Side-chain swaps in a minibinder against an archease

The binder covers a patch of the TACK group archease formed by its N-terminus, neighboring strands and a loop near its C-terminus, a surface that mixes aromatic, aliphatic and charged side chains. All structures and binding effects described here are computed; none is measured.

Target sequence: MRWYRELPHMSDALMEAYGRTMPEVFANAARAMMSIMLDVRRVRGALEERCEVQGDDVENLLYNWLECVLNKLQVDGNAFTRFHIDMDDRGTRLSAIMKGERYDPSRHGMGREVKAVTYHMMSVGRRDGLYYARFLLDL

Starting 64-residue binder: ERYVDFVEGRPVEVELPDGETIEVSDDEVDDPDVFAFEDEDEDGNLYLIVIYKDKVYRFRIIRQ

Backbone model:
Amino acid sequence: MRWYRELPHMSDALMEAYGRTMPEVFANAARAMMSIMLDVRRVRGALEERCEVQGDDVENLLYNWLECVLNKLQVDGNAFTRFHIDMDDRGTRLSAIMKGERYDPSRHGMGREVKAVTYHMMSVGRRDGLYYARFLLDL
Amino acid sequence: ERYVDFVEGRPVEVELPDGETIEVSDDEVDDPDVFAFEDEDEDGNLYLIVIYKDKVYRFRIIRQ
């Protein structure tokens, strides 16, 4: 079962991801974003890359993290959908190992195009022992 | 601790602490206010995590 969903919105994709820990939320947020553009279940772990990200606060860290993953697809043509994330206690720095493969529309499908990650409506928090991240993707 | 006989792909009714009953499914969102997924703790216990109107509920999964 998925640890993320799309919430109702008129024109863009409003996503919400969950996790037991903040690193898990960030991993699931990136997977949620990728699920808009392709079928994440069909992506194999043939490639491995690292990403180092910093932010001024946890929302800025999430923004920069999602941009890192998005740019790998948009600039390099690589779809990463599995992540191992180490994060500092303050939520201002993370290190990720990303697994995926070169994007192939015939195997991975073609969903909606994500133009950009936005700060609009972005929220990271914890409710009843469950971490969450909410973010809007410009389509 | 609340319990549920949940099976993937089969809708189930759950009773919330306030007495309200809602239907939960893992396949397709028929109600945009209801979302659920499974979790496993360190001891191997399975839970159905239900998000309803911005509140989080946990049900221990049992199989009859």

Every swap is made in the binder, and each variant is built on and compared with the running best, initially the starting design.

P32Q+R58A replaces a loop proline that grazes target Arg5 and Pro8, and a strand 6 arginine hydrogen-bonded to the backbone of target Asp128. The calculation strongly disfavors it. No reliable binding arrangement emerges, perhaps because alanine lacks a side-chain hydrogen-bond donor, though losing proline's rigidity could also matter.

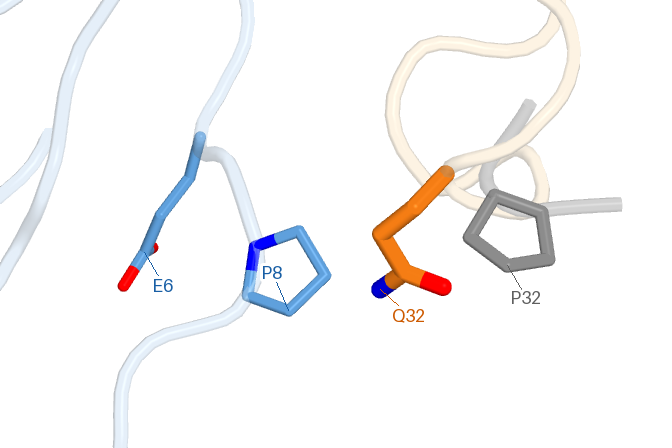
P32Q laid onto the earlier pose near target Glu6 and Pro8, with the old side chain gray, the new one orange and target residues blue. Each close-up shows one of several predicted models, with close polar atoms joined by dashes; the description keeps to bonds found in a majority of the models.

F35A+R58G removes the same arginine and a strand 4 ring resting against target Tyr4, Arg5 and Tyr18. This is predicted to be damaging. The binder's placement becomes uncertain, plausibly because both packing surface and a hydrogen bond are sacrificed.

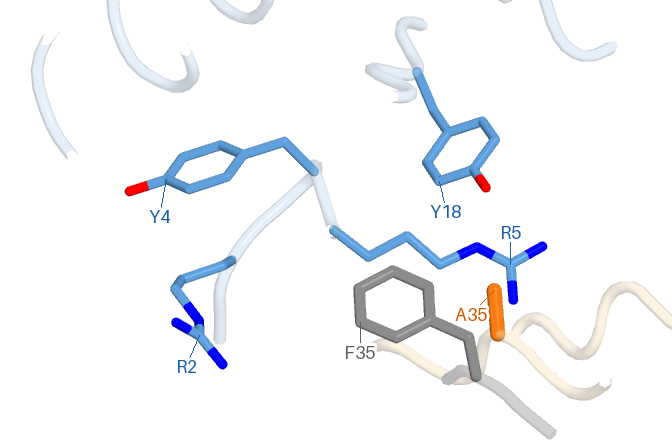
F35A laid onto the earlier pose, with target Arg2, Tyr4, Arg5 and Tyr18.

D30R+K55R changes a loop aspartate with no lasting target contact and a strand 6 lysine that brushes target Arg127 and Asp128. The pair is favored by the calculation and becomes the running best. Arg30 remains uninvolved, while Arg55 forms a salt bridge with target Asp128. The likely benefit is that arginine's broad guanidinium group pairs well with a carboxylate.

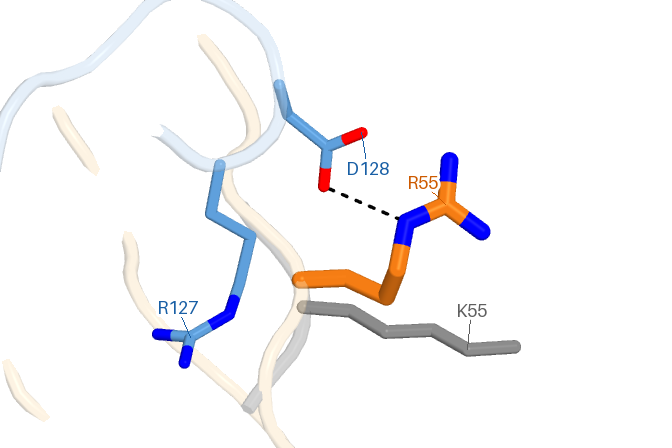
K55R beside target Arg127 and Asp128.

Y3T+F6L+R55K alters the binder's noncontacting Tyr3, its loop residue Phe6, which lies against target Met1, and the bridging Arg55. The calculation disfavors the combination. Thr3 and Leu6 make no steady contact, Lys55 only skims target Asp128, and binder Asp39 stops packing against target Arg20. Any of these lost contacts could contribute.

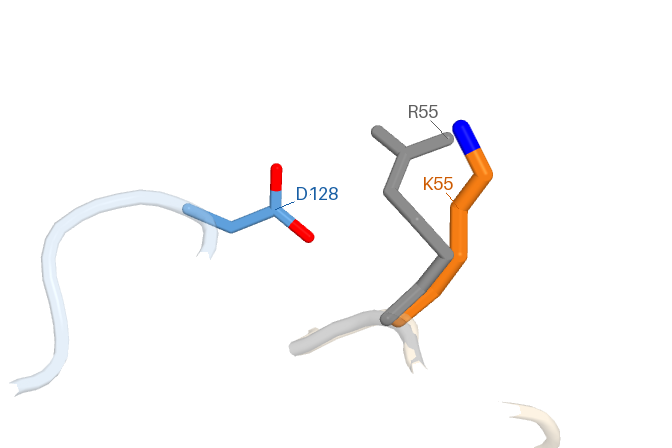
R55K beside target Asp128.

I51W+V56Y enlarges strand 5's Ile51, which contacts target Tyr18, and strand 6's Val56, which packs against target Asp128 and Leu130 and makes a backbone hydrogen bond to the former. Severe damage is predicted. The model cannot place the binder reliably, suggesting too little room for one or both rings.

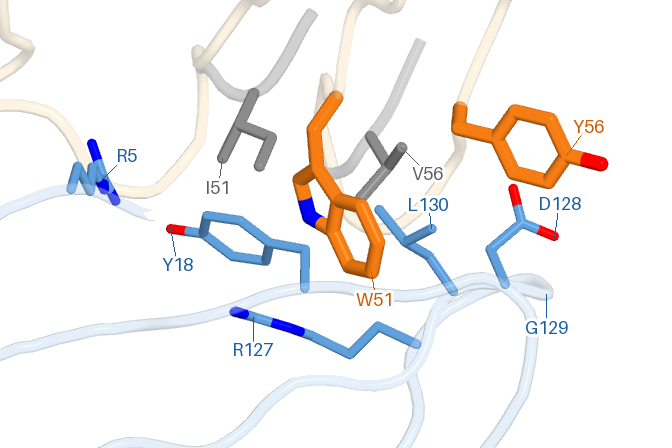
V56Y and I51W among target Arg5, Tyr18 and Arg127 through Leu130.

D39Y+I49T+R58M replaces Asp39 in strand 4, which touches target Trp3 and forms a salt bridge with Arg20; Ile49 in strand 5, which grazes target Leu130; and the hydrogen-bonding Arg58. This variant is heavily disfavored by the calculation. It has no dependable docking position, possibly because tyrosine cannot supply the negative charge, nor methionine the hydrogen bond.

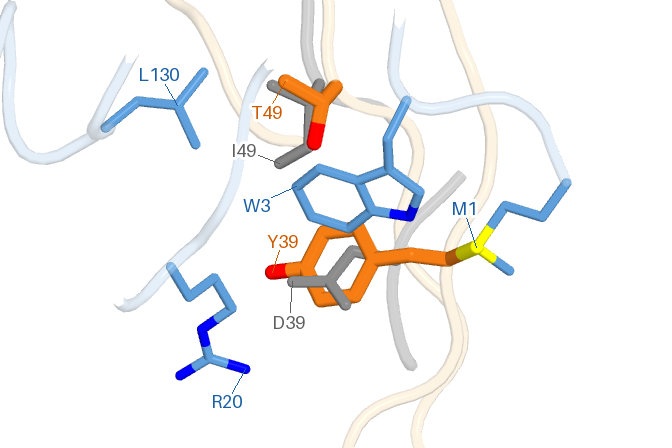
D39Y and I49T with target Met1, Trp3, Arg20 and Leu130.

D26Y+R55K changes a loop aspartate lying against target Met1, along with the arginine paired with target Asp128. The predicted effect is damaging. Tyr26 keeps the methionine contact, but Lys55 again fails to form the salt bridge, suggesting that positive charge alone is insufficient here.

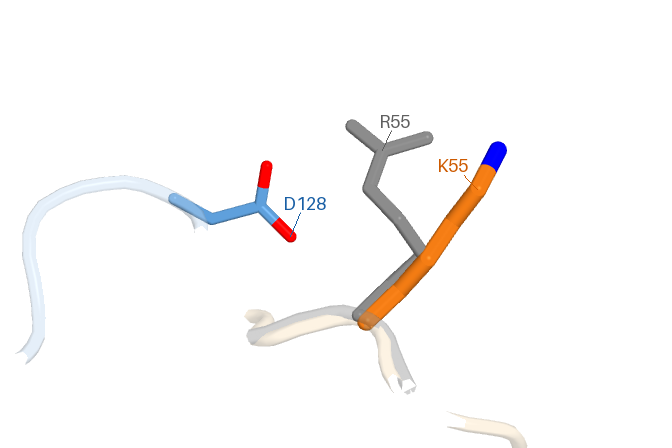
R55K with target Asp128.

F6S+F37Y alters Phe6, on target Met1, and strand 4's Phe37, on target Met1, Trp3 and Tyr18. The calculation disfavors it by a wide margin. The complex is left poorly defined; serine offers little nonpolar surface, and the added tyrosine hydroxyl may suit its hydrophobic surroundings badly.

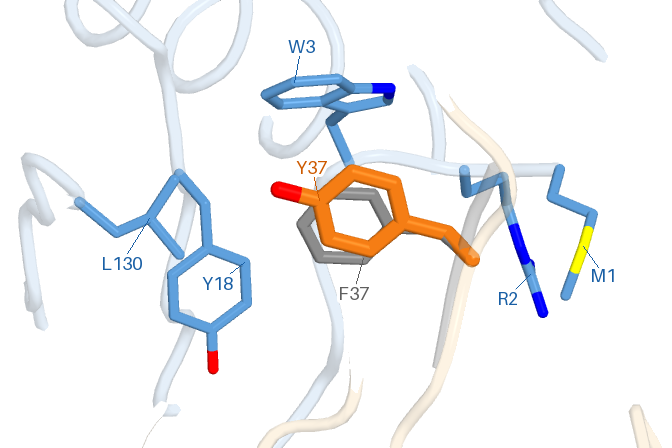
F37Y laid onto the earlier pose, with target Met1, Arg2, Trp3, Tyr18 and Leu130.

E8D+F37L+D39I shortens a loop glutamate that brushes target Met1 and replaces both Phe37 and Asp39, neighbors of target Trp3. It is predicted to be highly damaging. No trustworthy arrangement results. Isoleucine cannot form the salt bridge with target Arg20, and branched leucine may fit poorly, but their effects cannot be separated.

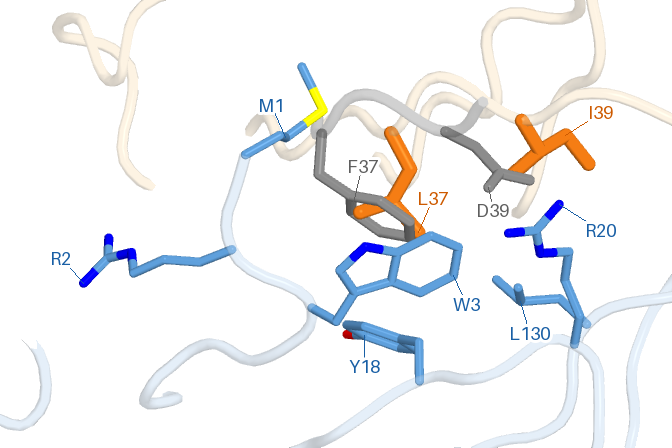
F37L and D39I near target Met1, Trp3, Tyr18, Arg20 and Leu130.

F37M+R58W revisits the phenylalanine on target Met1, Trp3 and Tyr18 and the arginine bonded to the Asp128 backbone. Predicted to be advantageous, it becomes the running best. Met37 retains the two aromatic partners, while Trp58 keeps the hydrogen bond and adds packing against target Gly129 and Leu130. Binder Ile49 and Ile51 gain contacts with target Trp3 and Leu130, respectively, although binder Glu38 loses a backbone hydrogen bond to that tryptophan. The indole probably helps by combining a donor with a broad nonpolar face; alanine, glycine and methionine offer no such donor.

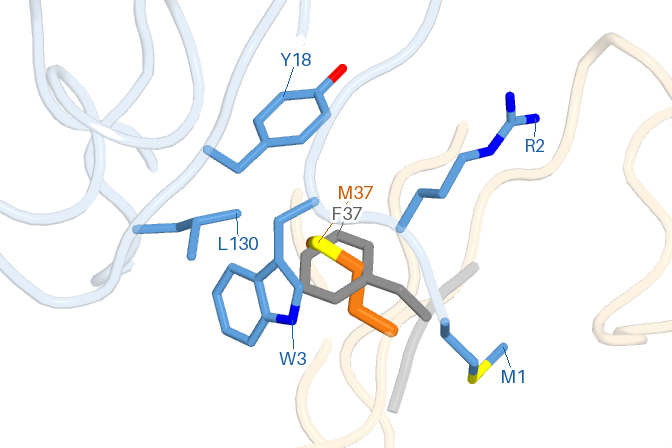
F37M with target Met1, Arg2, Trp3, Tyr18 and Leu130.

V29D+A36P changes a noncontacting loop valine and a strand 4 alanine that skims target Met1 and Arg2. The calculation favors this pair, and both swaps carry forward. Asp29 has no steady partner, whereas Pro36 settles against target Met1, its ring perhaps providing a better nonpolar surface.

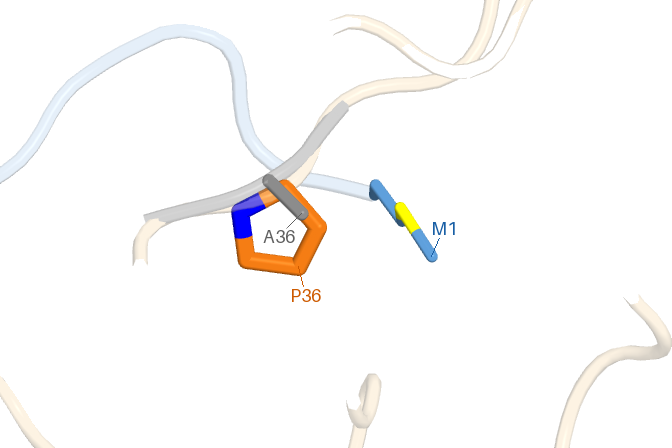
A36P against target Met1.

D41S+V56I replaces a strand 4 aspartate that grazes target Arg20, and the valine on target Asp128 and Leu130. These modest swaps are predicted to be severely damaging. Ser41 loses contact, while Ile56 keeps valine's interactions and adds target Arg127. Packing on target Leu130 shifts from binder Ile51 to Ile49. The contacts do not explain so large a loss.

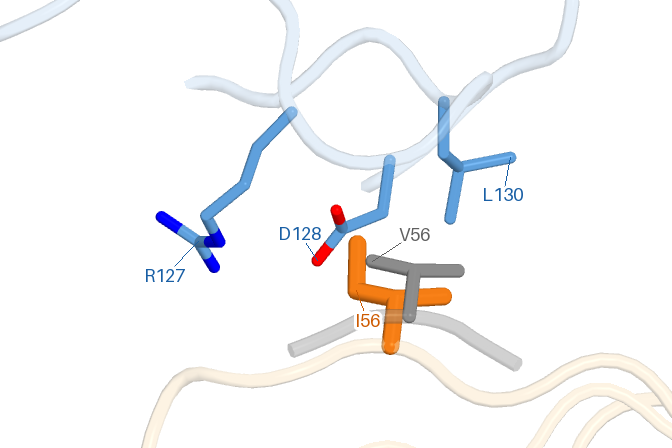
V56I with target Arg127, Asp128 and Leu130.

E38L+L46E+Y47I alters strand 4's Glu38, on target Met1, and two strand 5 residues: noncontacting Leu46 and Tyr47, which brushes target Arg20. The set is favored by the calculation and becomes the running best. The three positions keep their contact patterns. Binder Glu40 gains a backbone hydrogen bond to target Arg20, while Asp39 loses its packing there. The new bond may help, as may a nonpolar neighbor for the methionine.

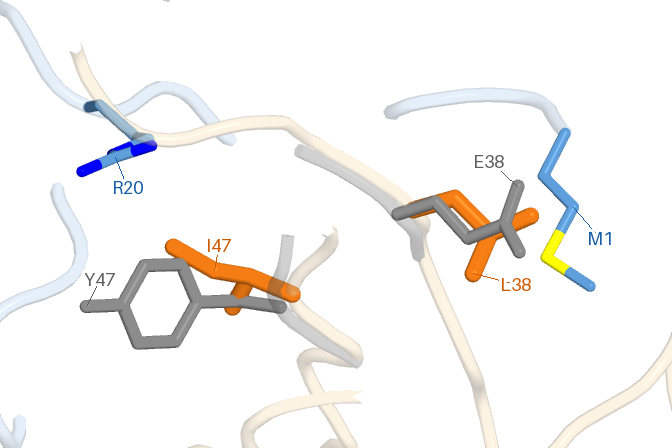
E38L and Y47I with target Met1 and Arg20.

L38Y+D54R changes the leucine on target Met1 and a loop aspartate with a backbone hydrogen bond to target Arg127. The prediction is that this is damaging. Tyr38 still touches the methionine, but binder Phe6 and Pro36 no longer do, and Arg54 puts positive charge near target Arg127. Crowding and repulsion are both plausible causes.

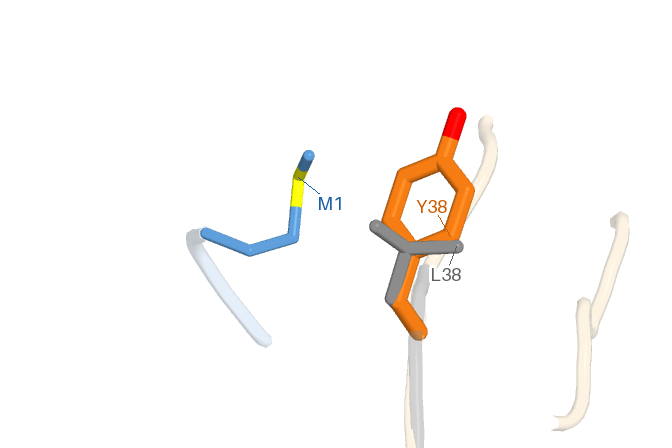
L38Y against target Met1.

Y3T+L38V shrinks the noncontacting tyrosine in strand 1 and the leucine on target Met1. The swaps are predicted to be advantageous and are kept. Thr3 stays clear of the target, and Val38 holds the methionine contact, though binder Asp26 loses its packing there. Binder Asp39, Ile47 and Ile49 now pack against target Arg20, so the smaller valine may allow closer seating.

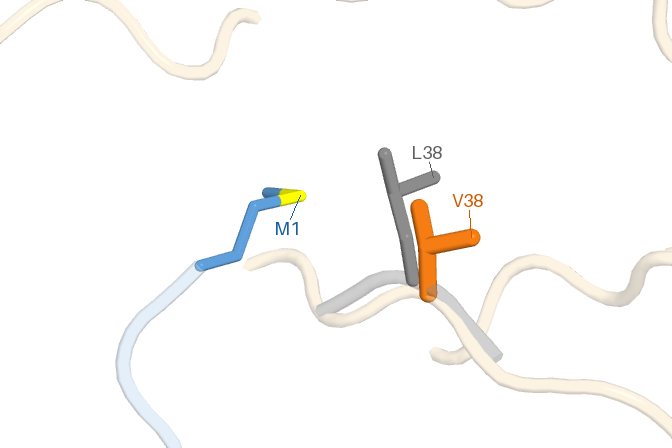
L38V against target Met1.

P36F+E40G+V56N replaces the proline on target Met1, the strand 4 glutamate bonded to target Arg20, and the valine on target Asp128 and Leu130. It is disfavored by the calculation. Phe36 and Asn56 retain their contacts, Asn56 adds a hydrogen bond to the target Arg127 backbone, and binder Phe35 gains target Tyr4. However, Gly40 loses the backbone bond, and binder Asp39, Ile47 and Ile49 stop packing on target Arg20, which probably outweighs the gains.

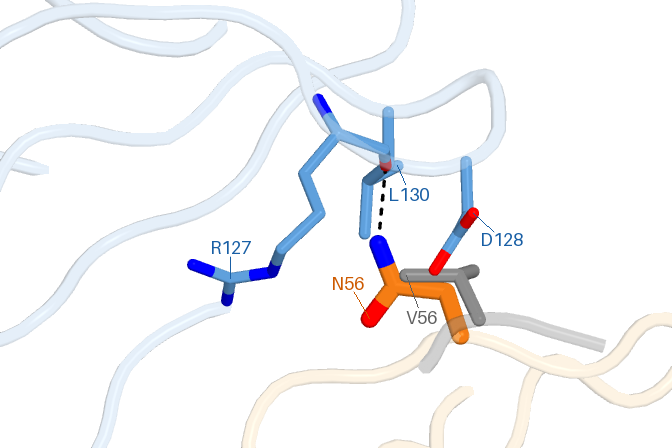
V56N with target Arg127, Asp128 and Leu130.

D26P+V38L changes the loop aspartate that now only grazes target Met1 and the valine packed against it. The calculation disfavors the pair. Both positions keep those contacts, but binder Ile47 and Ile49 lose their packing on target Arg20, and Ile49 also leaves Leu130. This largely reverses the gains seen with valine, consistent with a preference for the smaller residue at binder position 38.

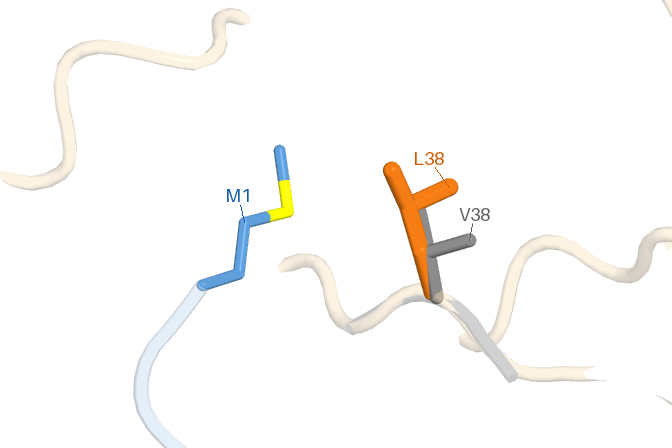
V38L against target Met1.

The best design overall carries Y3T+V29D+D30R+A36P+F37M+E38V+L46E+Y47I+K55R+R58W. It is strongly favored over the start, and its interface is predicted with confidence.

Final binder: ERTVDFVEGRPVEVELPDGETIEVSDDEDRDPDVFPMVDEDEDGNEILIVIYKDRVYWFRIIRQ

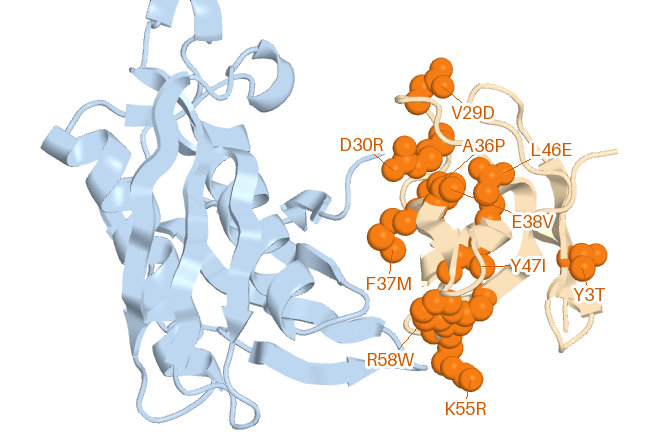
The final complex, with the target pale blue, the binder pale orange and side chains differing from the start shown as orange spheres.

The predictions favor a largely nonpolar face on binder strands 4 to 6, supported by specific salt bridges, although no swap was tested alone. Target Met1 is best accommodated by binder Phe6, Pro36 and a compact Val38. Hydrophobic Phe35, Met37, Ile49 and Ile51 cover the patch containing target Trp3, Tyr18 and Leu130. Target Arg20 calls for an acid at binder position 39, a backbone bond from Glu40 and aliphatic packing from Ile47 and Ile49. Around target Asp128, the preferred binder residues are arginine at 55 for the salt bridge, valine at 56 for backbone pairing and packing, and tryptophan at 58 as both donor and packing surface.

The same predictions advise against losing the binder's acid at 39 or donor at 58, using lysine at 55, tyrosine or leucine at 37, or bulky rings at 38, 51 and 56, and placing positive charge at 54 beside target Arg127.